Nanobody variants against a bacterial cupin type-2 domain-containing protein

The nanobody covers a patch of strands and adjoining loops on a bacterial cupin type-2 domain-containing protein, where small nonpolar residues and exposed backbone lie among charged side chains. All structures here are modeled, so every effect on binding is a prediction and not a measurement.

Target sequence: MADGGMNVTKFEFKSHDSPDEVRAPDKTRVEVVRLAGFTLGRLNMEPGWRWSECVKPVVKTDSCQVSHVGYVVSGALTVRLNDGTEKTLKKGASYTIPPGHDAWVEGNERFVCIEVMSAEQYAKPA

Starting binder sequence: EVKLVESGGGLVQPGGSLRLSCAASGFTFGINLMGWYRQTPGKQRDLVADIWSDGAPSYGDSVKGRFTISRDNTKNTVYLQMNSLKPEDTAVYYCAAAFKYLTGTLYWGQGTQVTVSS

Residues are numbered sequentially along each chain, without an antibody numbering scheme. Each variant is made from, and compared with, the best design so far, called the reference.

The first mutation, L106V, shortens a CDR3 leucine that rests on target V22. By the model, the variant is about as likely to bind as the starting design, which remains the reference. Valine contacts target V22 and R23, while binder K100 loses its salt bridge to target D26. Either aliphatic side chain seems adequate in this setting.

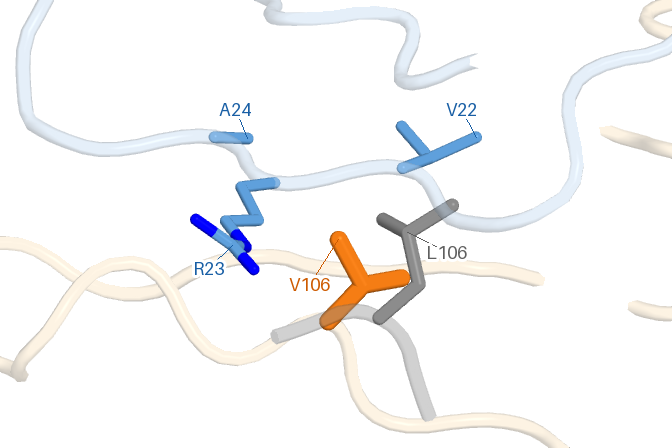
L106V beside target V22, R23 and A24, with the old side chain in gray, the new one in orange and target residues in blue. The close-ups each come from a single predicted structure, whose polar contacts are dashed; the text goes by what most predictions agree on, which may be fewer bonds.

W52L replaces a CDR2 tryptophan that lies against target K27, T28 and E46. The model finds this variant more likely to bind, and it becomes the reference. The pose shifts, with leucine settling on target R29. Binder N32 gains hydrogen bonds to the backbone of target P25 and T28, and binder D54 pairs with target R110. Polar links from binder N32 and K100 to target D26, and from binder D46 to target S18, are lost. The smaller side chain may let the binder sit better against the target backbone.

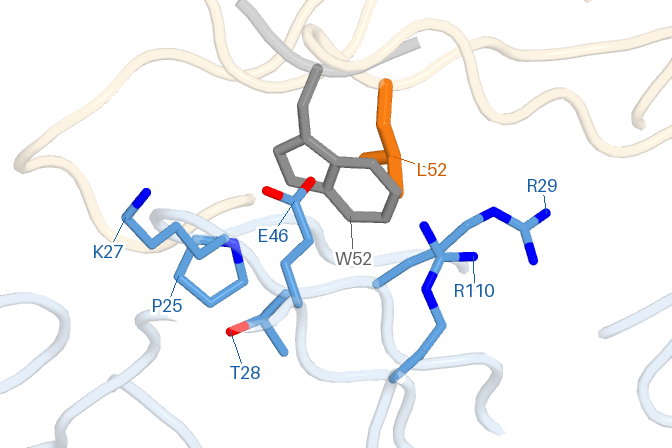
W52L with target K27, T28, R29 and E46.

D54S removes a CDR2 carboxylate that forms a salt bridge with target R110 but also lies near the acidic target E46. Binding becomes far more likely in the model, and the mutation is carried forward. Serine only grazes E46, while binder L52 now packs against that glutamate. Relief of charge repulsion probably outweighs the lost salt bridge.

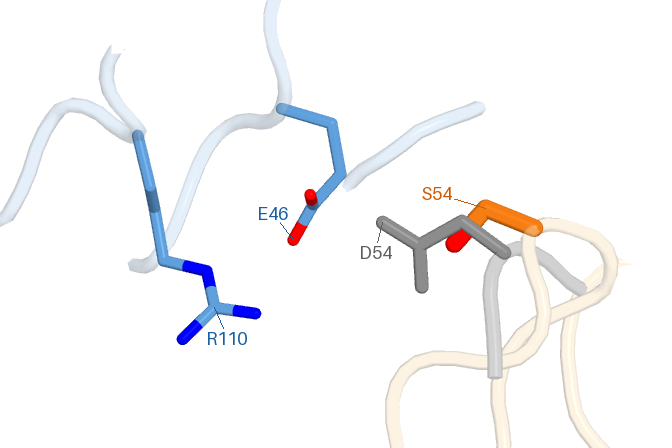
D54S with target E46 and R110.

In CDR3, G104Y puts an aromatic ring on a glycine whose backbone hydrogen-bonds to that of target A24. The variant is predicted to be less likely to bind and is set aside. Tyrosine lies against target P25, and binder S58 and K64 gain contacts with target R29 and D17, respectively. The backbone bond is gone, however, and these additions apparently do not compensate.

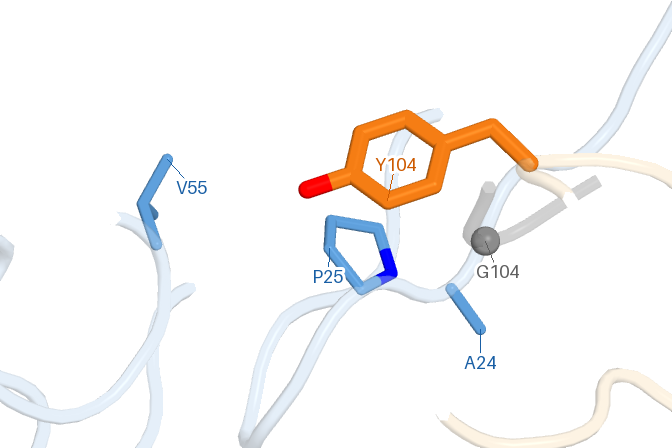
G104Y with target A24, P25 and V55.

S58D places an acid at a CDR2 serine that makes only glancing contact with target R29. By the model, this variant is far less likely to bind. Aspartate packs against R29 and forms a salt bridge with it, but also comes close to target E31. Repulsion and the cost of partly burying a carboxylate may exceed what the ion pair returns.

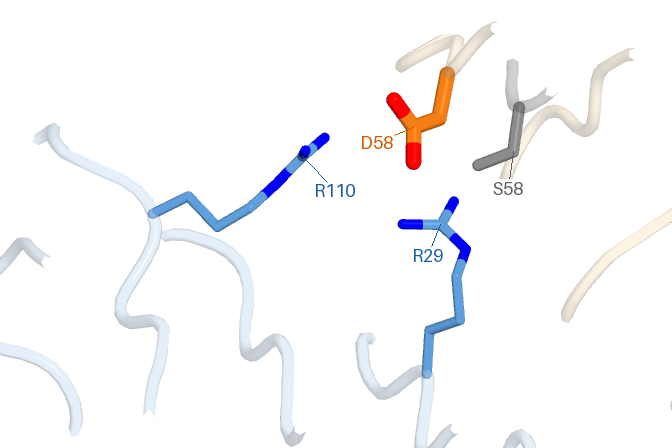
S58D with target R29 and R110.

A98L enlarges a CDR3 alanine that sits against target A24. The predicted likelihood of binding falls sharply. No reliable pose emerges, so new contacts cannot be assigned, but leucine plausibly needs more room than this position offers.

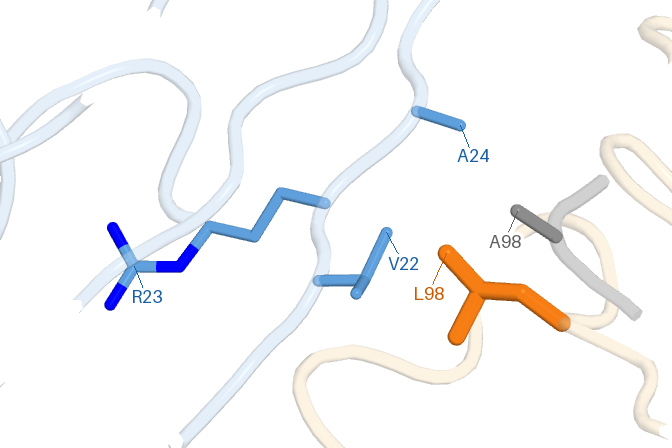
A98L with target V22, R23 and A24.

G104V introduces a branched side chain at the glycine bonded to the backbone of target A24. The modeled likelihood of binding is essentially unchanged, and the reference keeps glycine. Valine preserves the backbone bond and adds packing on target P25 and A123. A side chain thus seems tolerable here when the bond survives, although the added packing brings no evident gain.

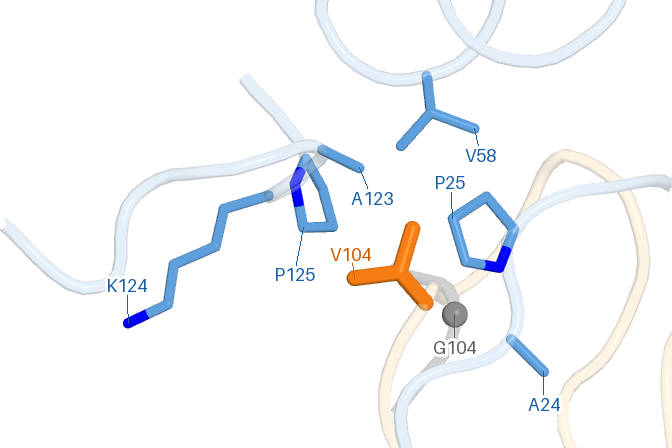
G104V with target A24, P25 and A123.

The next variant combines A56W in CDR2 with L102D in CDR3. Both original residues make only marginal contact, the alanine with target E46 and R110 and the leucine with target V58. The model rates the variant more likely to bind, and both mutations enter the reference. Tryptophan spreads across target R29, N44 and R110, whereas aspartate still only brushes V58. A broad ring suits the flat faces of arginine side chains and may explain the gain, but neither mutation is tested alone.

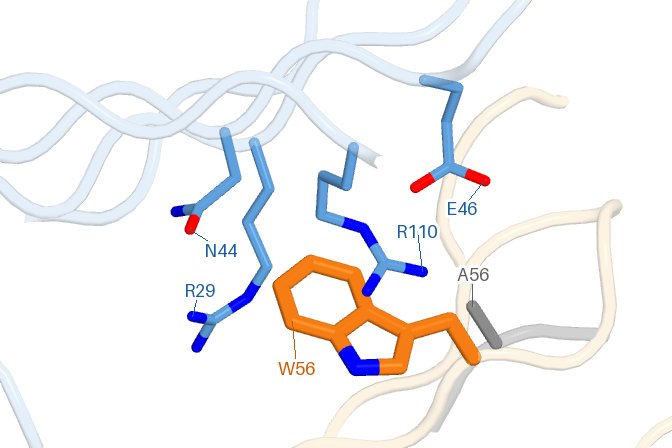
A56W with target R29, N44, E46 and R110.

L33K and S58Y together alter the surroundings of target R29. In the reference, CDR1 L33 packs against target A24 and R29, and binder S58 now hydrogen-bonds to that arginine. This variant is far less likely to bind, by the model, and has no dependable pose. Lysine may be repelled by the arginine and tyrosine may crowd it, but their effects cannot be separated.

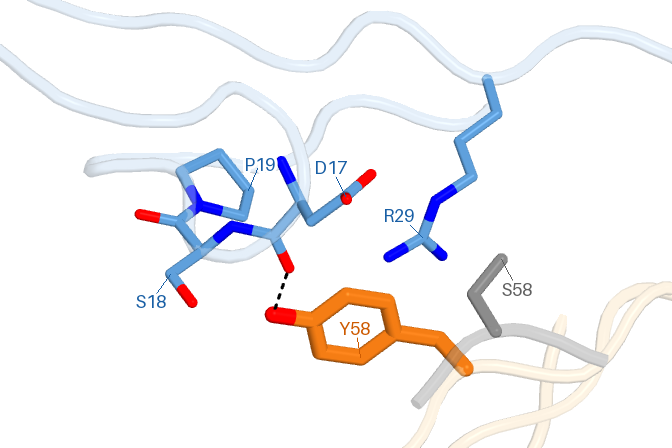
S58Y with target D17, S18, P19 and R29.

Y101F removes the hydroxyl from a CDR3 tyrosine resting on target P57, and the accompanying G104L replaces the glycine bonded to target A24. The model makes binding less likely. Phenylalanine keeps the P57 contact, while leucine exchanges the backbone bond for packing on target A123, K124 and P125. Binder N32 also loses its packing on target D26, and binder L33 and W56 lose theirs on target R29. The contacts point toward position 104, though this pair alone cannot establish the cause.

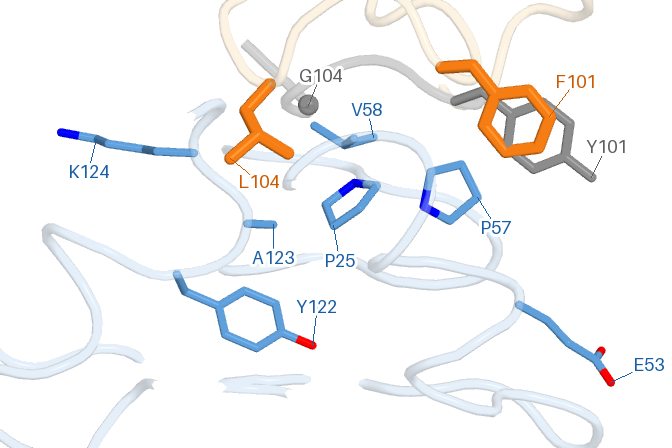
G104L and Y101F with target P25, P57, A123 and K124.

S58E substitutes glutamate for the serine that hydrogen-bonds to target R29. The result is a variant less likely to bind in the model. Glutamate lies along R29 without that bond, and binder W56 loses contact with target R29 and N44. Together with S58D, this suggests that a small neutral group fits here better than an acid, despite the nearby positive charge.

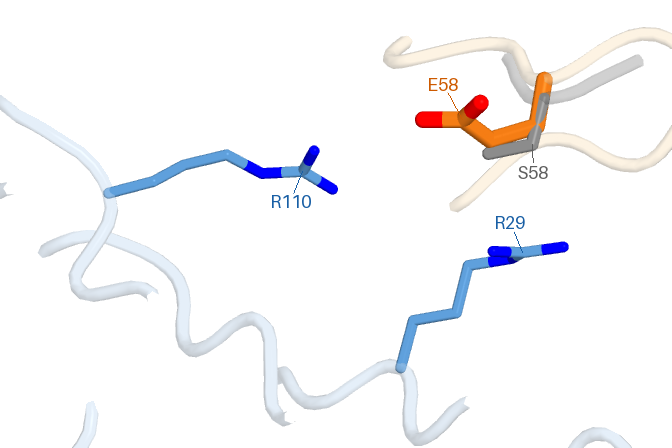
S58E with target R29 and R110.

N32M is paired with W56E. The CDR1 asparagine hydrogen-bonds to the backbone of target A24, P25 and T28 and touches D26, while the tryptophan covers target R29, N44 and R110. Binding is predicted to be far less likely, and the binder cannot be placed with confidence. Methionine lacks the amide needed for those bonds and glutamate lacks the ring, so either change could be responsible.

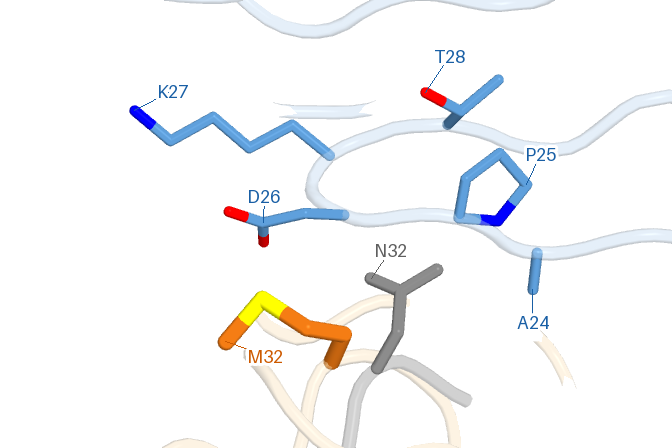
N32M with target A24, P25, D26, K27 and T28.

K100F exchanges a CDR3 lysine lying against target D26 for phenylalanine. The model judges the variant far less likely to bind and gives no trustworthy pose. A flexible, positively charged side chain presumably suits this acidic loop residue better than a rigid nonpolar ring, even without a salt bridge in the reference.

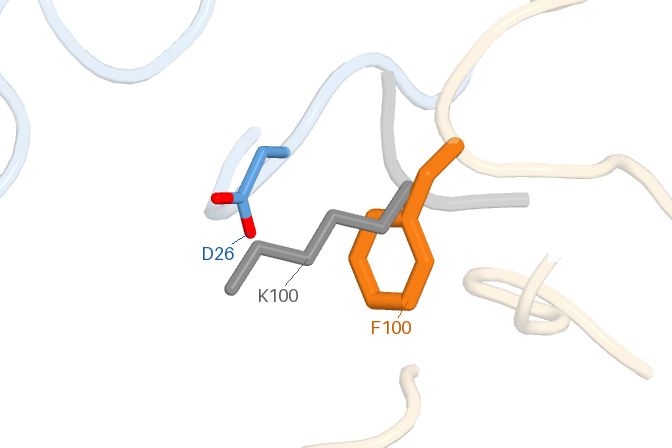
K100F with target D26.

G104A and L106V change two CDR3 residues, the glycine bonded to target A24 and a leucine that now only skims target V22. Together they leave the binder far less likely to bind, by the model. Neither new residue holds a consistent target contact. Binder T103 meets target P25, but binder N32, L33 and L52 lose packing on target D26, R29 and E46, respectively. Loss of the backbone bond may contribute. L106V is neutral alone, but only an earlier reference tests that, so the drop cannot be assigned wholly to alanine.

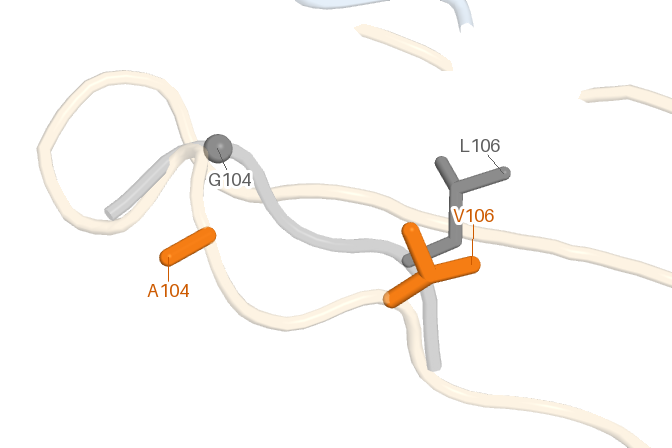
G104A and L106V, with the old binder superimposed on the new pose and no target residue near enough to be drawn.

G104L is next made alone, again replacing the glycine that pairs with the backbone of target A24. The model finds it less likely to bind than the reference. Leucine reaches target R23, K124 and P125, and binder T103 meets target A24 and P25, but the backbone bond disappears. Binder N32, W56 and A98 lose packing on target D26, R29 and A24, respectively. Leucine is therefore unfavorable without Y101F, and outcomes at this position appear to follow the backbone bond more closely than side-chain size.

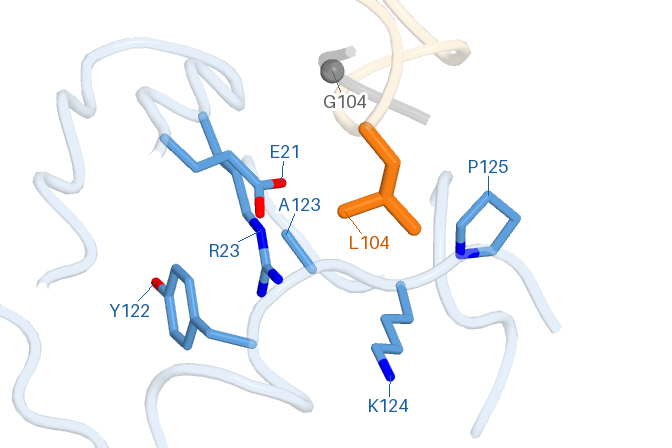
G104L with target R23, K124 and P125, with the old binder superimposed on the new pose.

L33F and D102Y introduce aromatic rings at the leucine contacting target A24 and R29 and at the aspartate just reaching target V58. The modeled chance of binding drops steeply. Each ring keeps its predecessor's partners, but the pose moves, separating binder L52 and W56 from target R29, and W56 from target N44. The bulkier phenylalanine may push CDR2 away, although a contribution from tyrosine cannot be excluded.

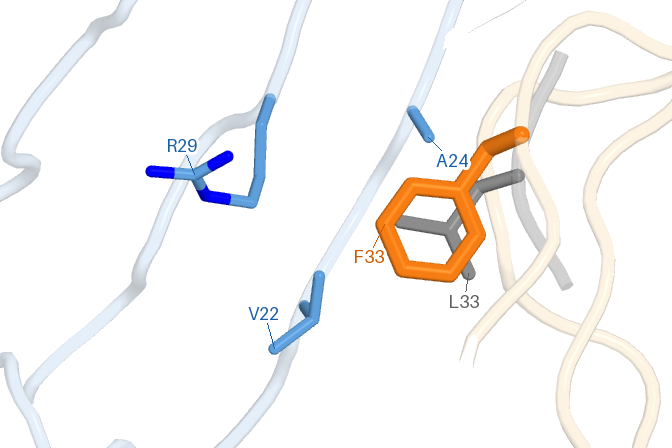
L33F with target V22, A24 and R29.

A98K puts a long, charged side chain in place of the alanine facing target A24. By the model, the variant is far less likely to bind. The binder shifts, and lysine makes only faint contact with target V22, R23 and A24. Packing of binder N32, L33 and L52 on target D26, R29 and E46, respectively, is lost. As with A98L, the simplest interpretation is a lack of space.

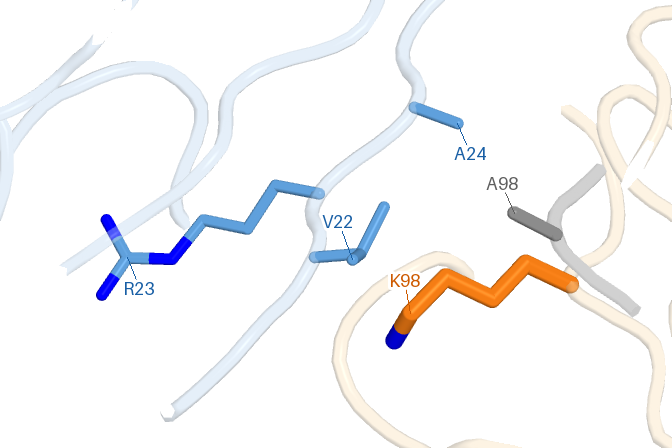
A98K with target V22, R23 and A24.

N32K replaces the asparagine that hydrogen-bonds to the backbone of target A24, P25 and T28. The model rates binding far less likely and settles on no reliable pose. A compact amide can both donate and accept hydrogen bonds, whereas the longer lysine side chain can only donate, so it probably cannot reproduce this fit.

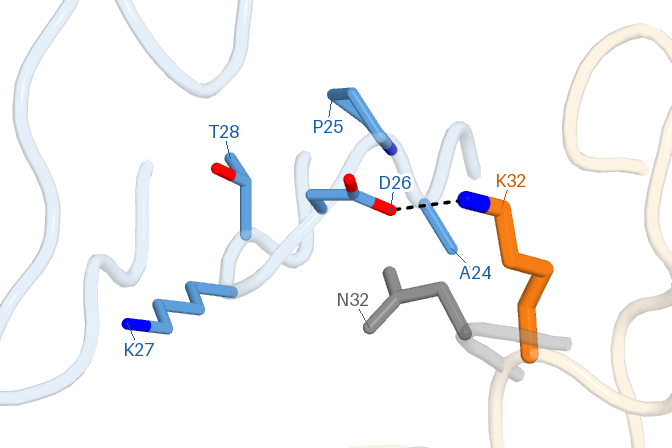
N32K with target A24, P25, D26, K27 and T28.

The best design overall carries W52L, D54S, A56W and L102D. By the model, it is far more likely to bind than the starting design, and its interface is predicted with confidence.

Final binder sequence: EVKLVESGGGLVQPGGSLRLSCAASGFTFGINLMGWYRQTPGKQRDLVADILSSGWPSYGDSVKGRFTISRDNTKNTVYLQMNSLKPEDTAVYYCAAAFKYDTGTLYWGQGTQVTVSS

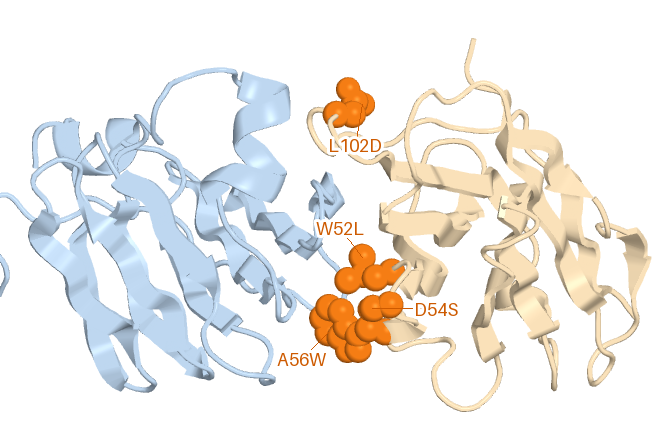
The whole final complex, with the target in pale blue, the binder in pale orange and side chains that differ from the start as orange spheres.

The predictions favor a binder that holds the target backbone from A24 to T28 and surrounds target R29. At the backbone, they favor asparagine at binder position 32, a small alanine at 98 and lysine at 100 beside target D26. Binder position 104 does best when it keeps its backbone bond to target A24, as glycine and valine do. Around target R29, the favored binder has leucines at 33 and 52, serine at 58 and tryptophan at 56, the last supported only together with L102D. A neutral serine at 54 hydrogen-bonds to target E46 in the final model. Binder D50 forms a salt bridge with target R29 but is never varied, and binder Y101 rests on target P57.

The predictions disfavor acids at binder positions 54 and 58, larger residues at 98, an aromatic ring at 100 and loss of the amide at 32. Lysine and phenylalanine at 33 are also suspect, although each is tested only in a pair. On this surface, an added salt bridge or packing contact is predicted to be a poor trade when it brings like charges together or costs the backbone bond to target A24.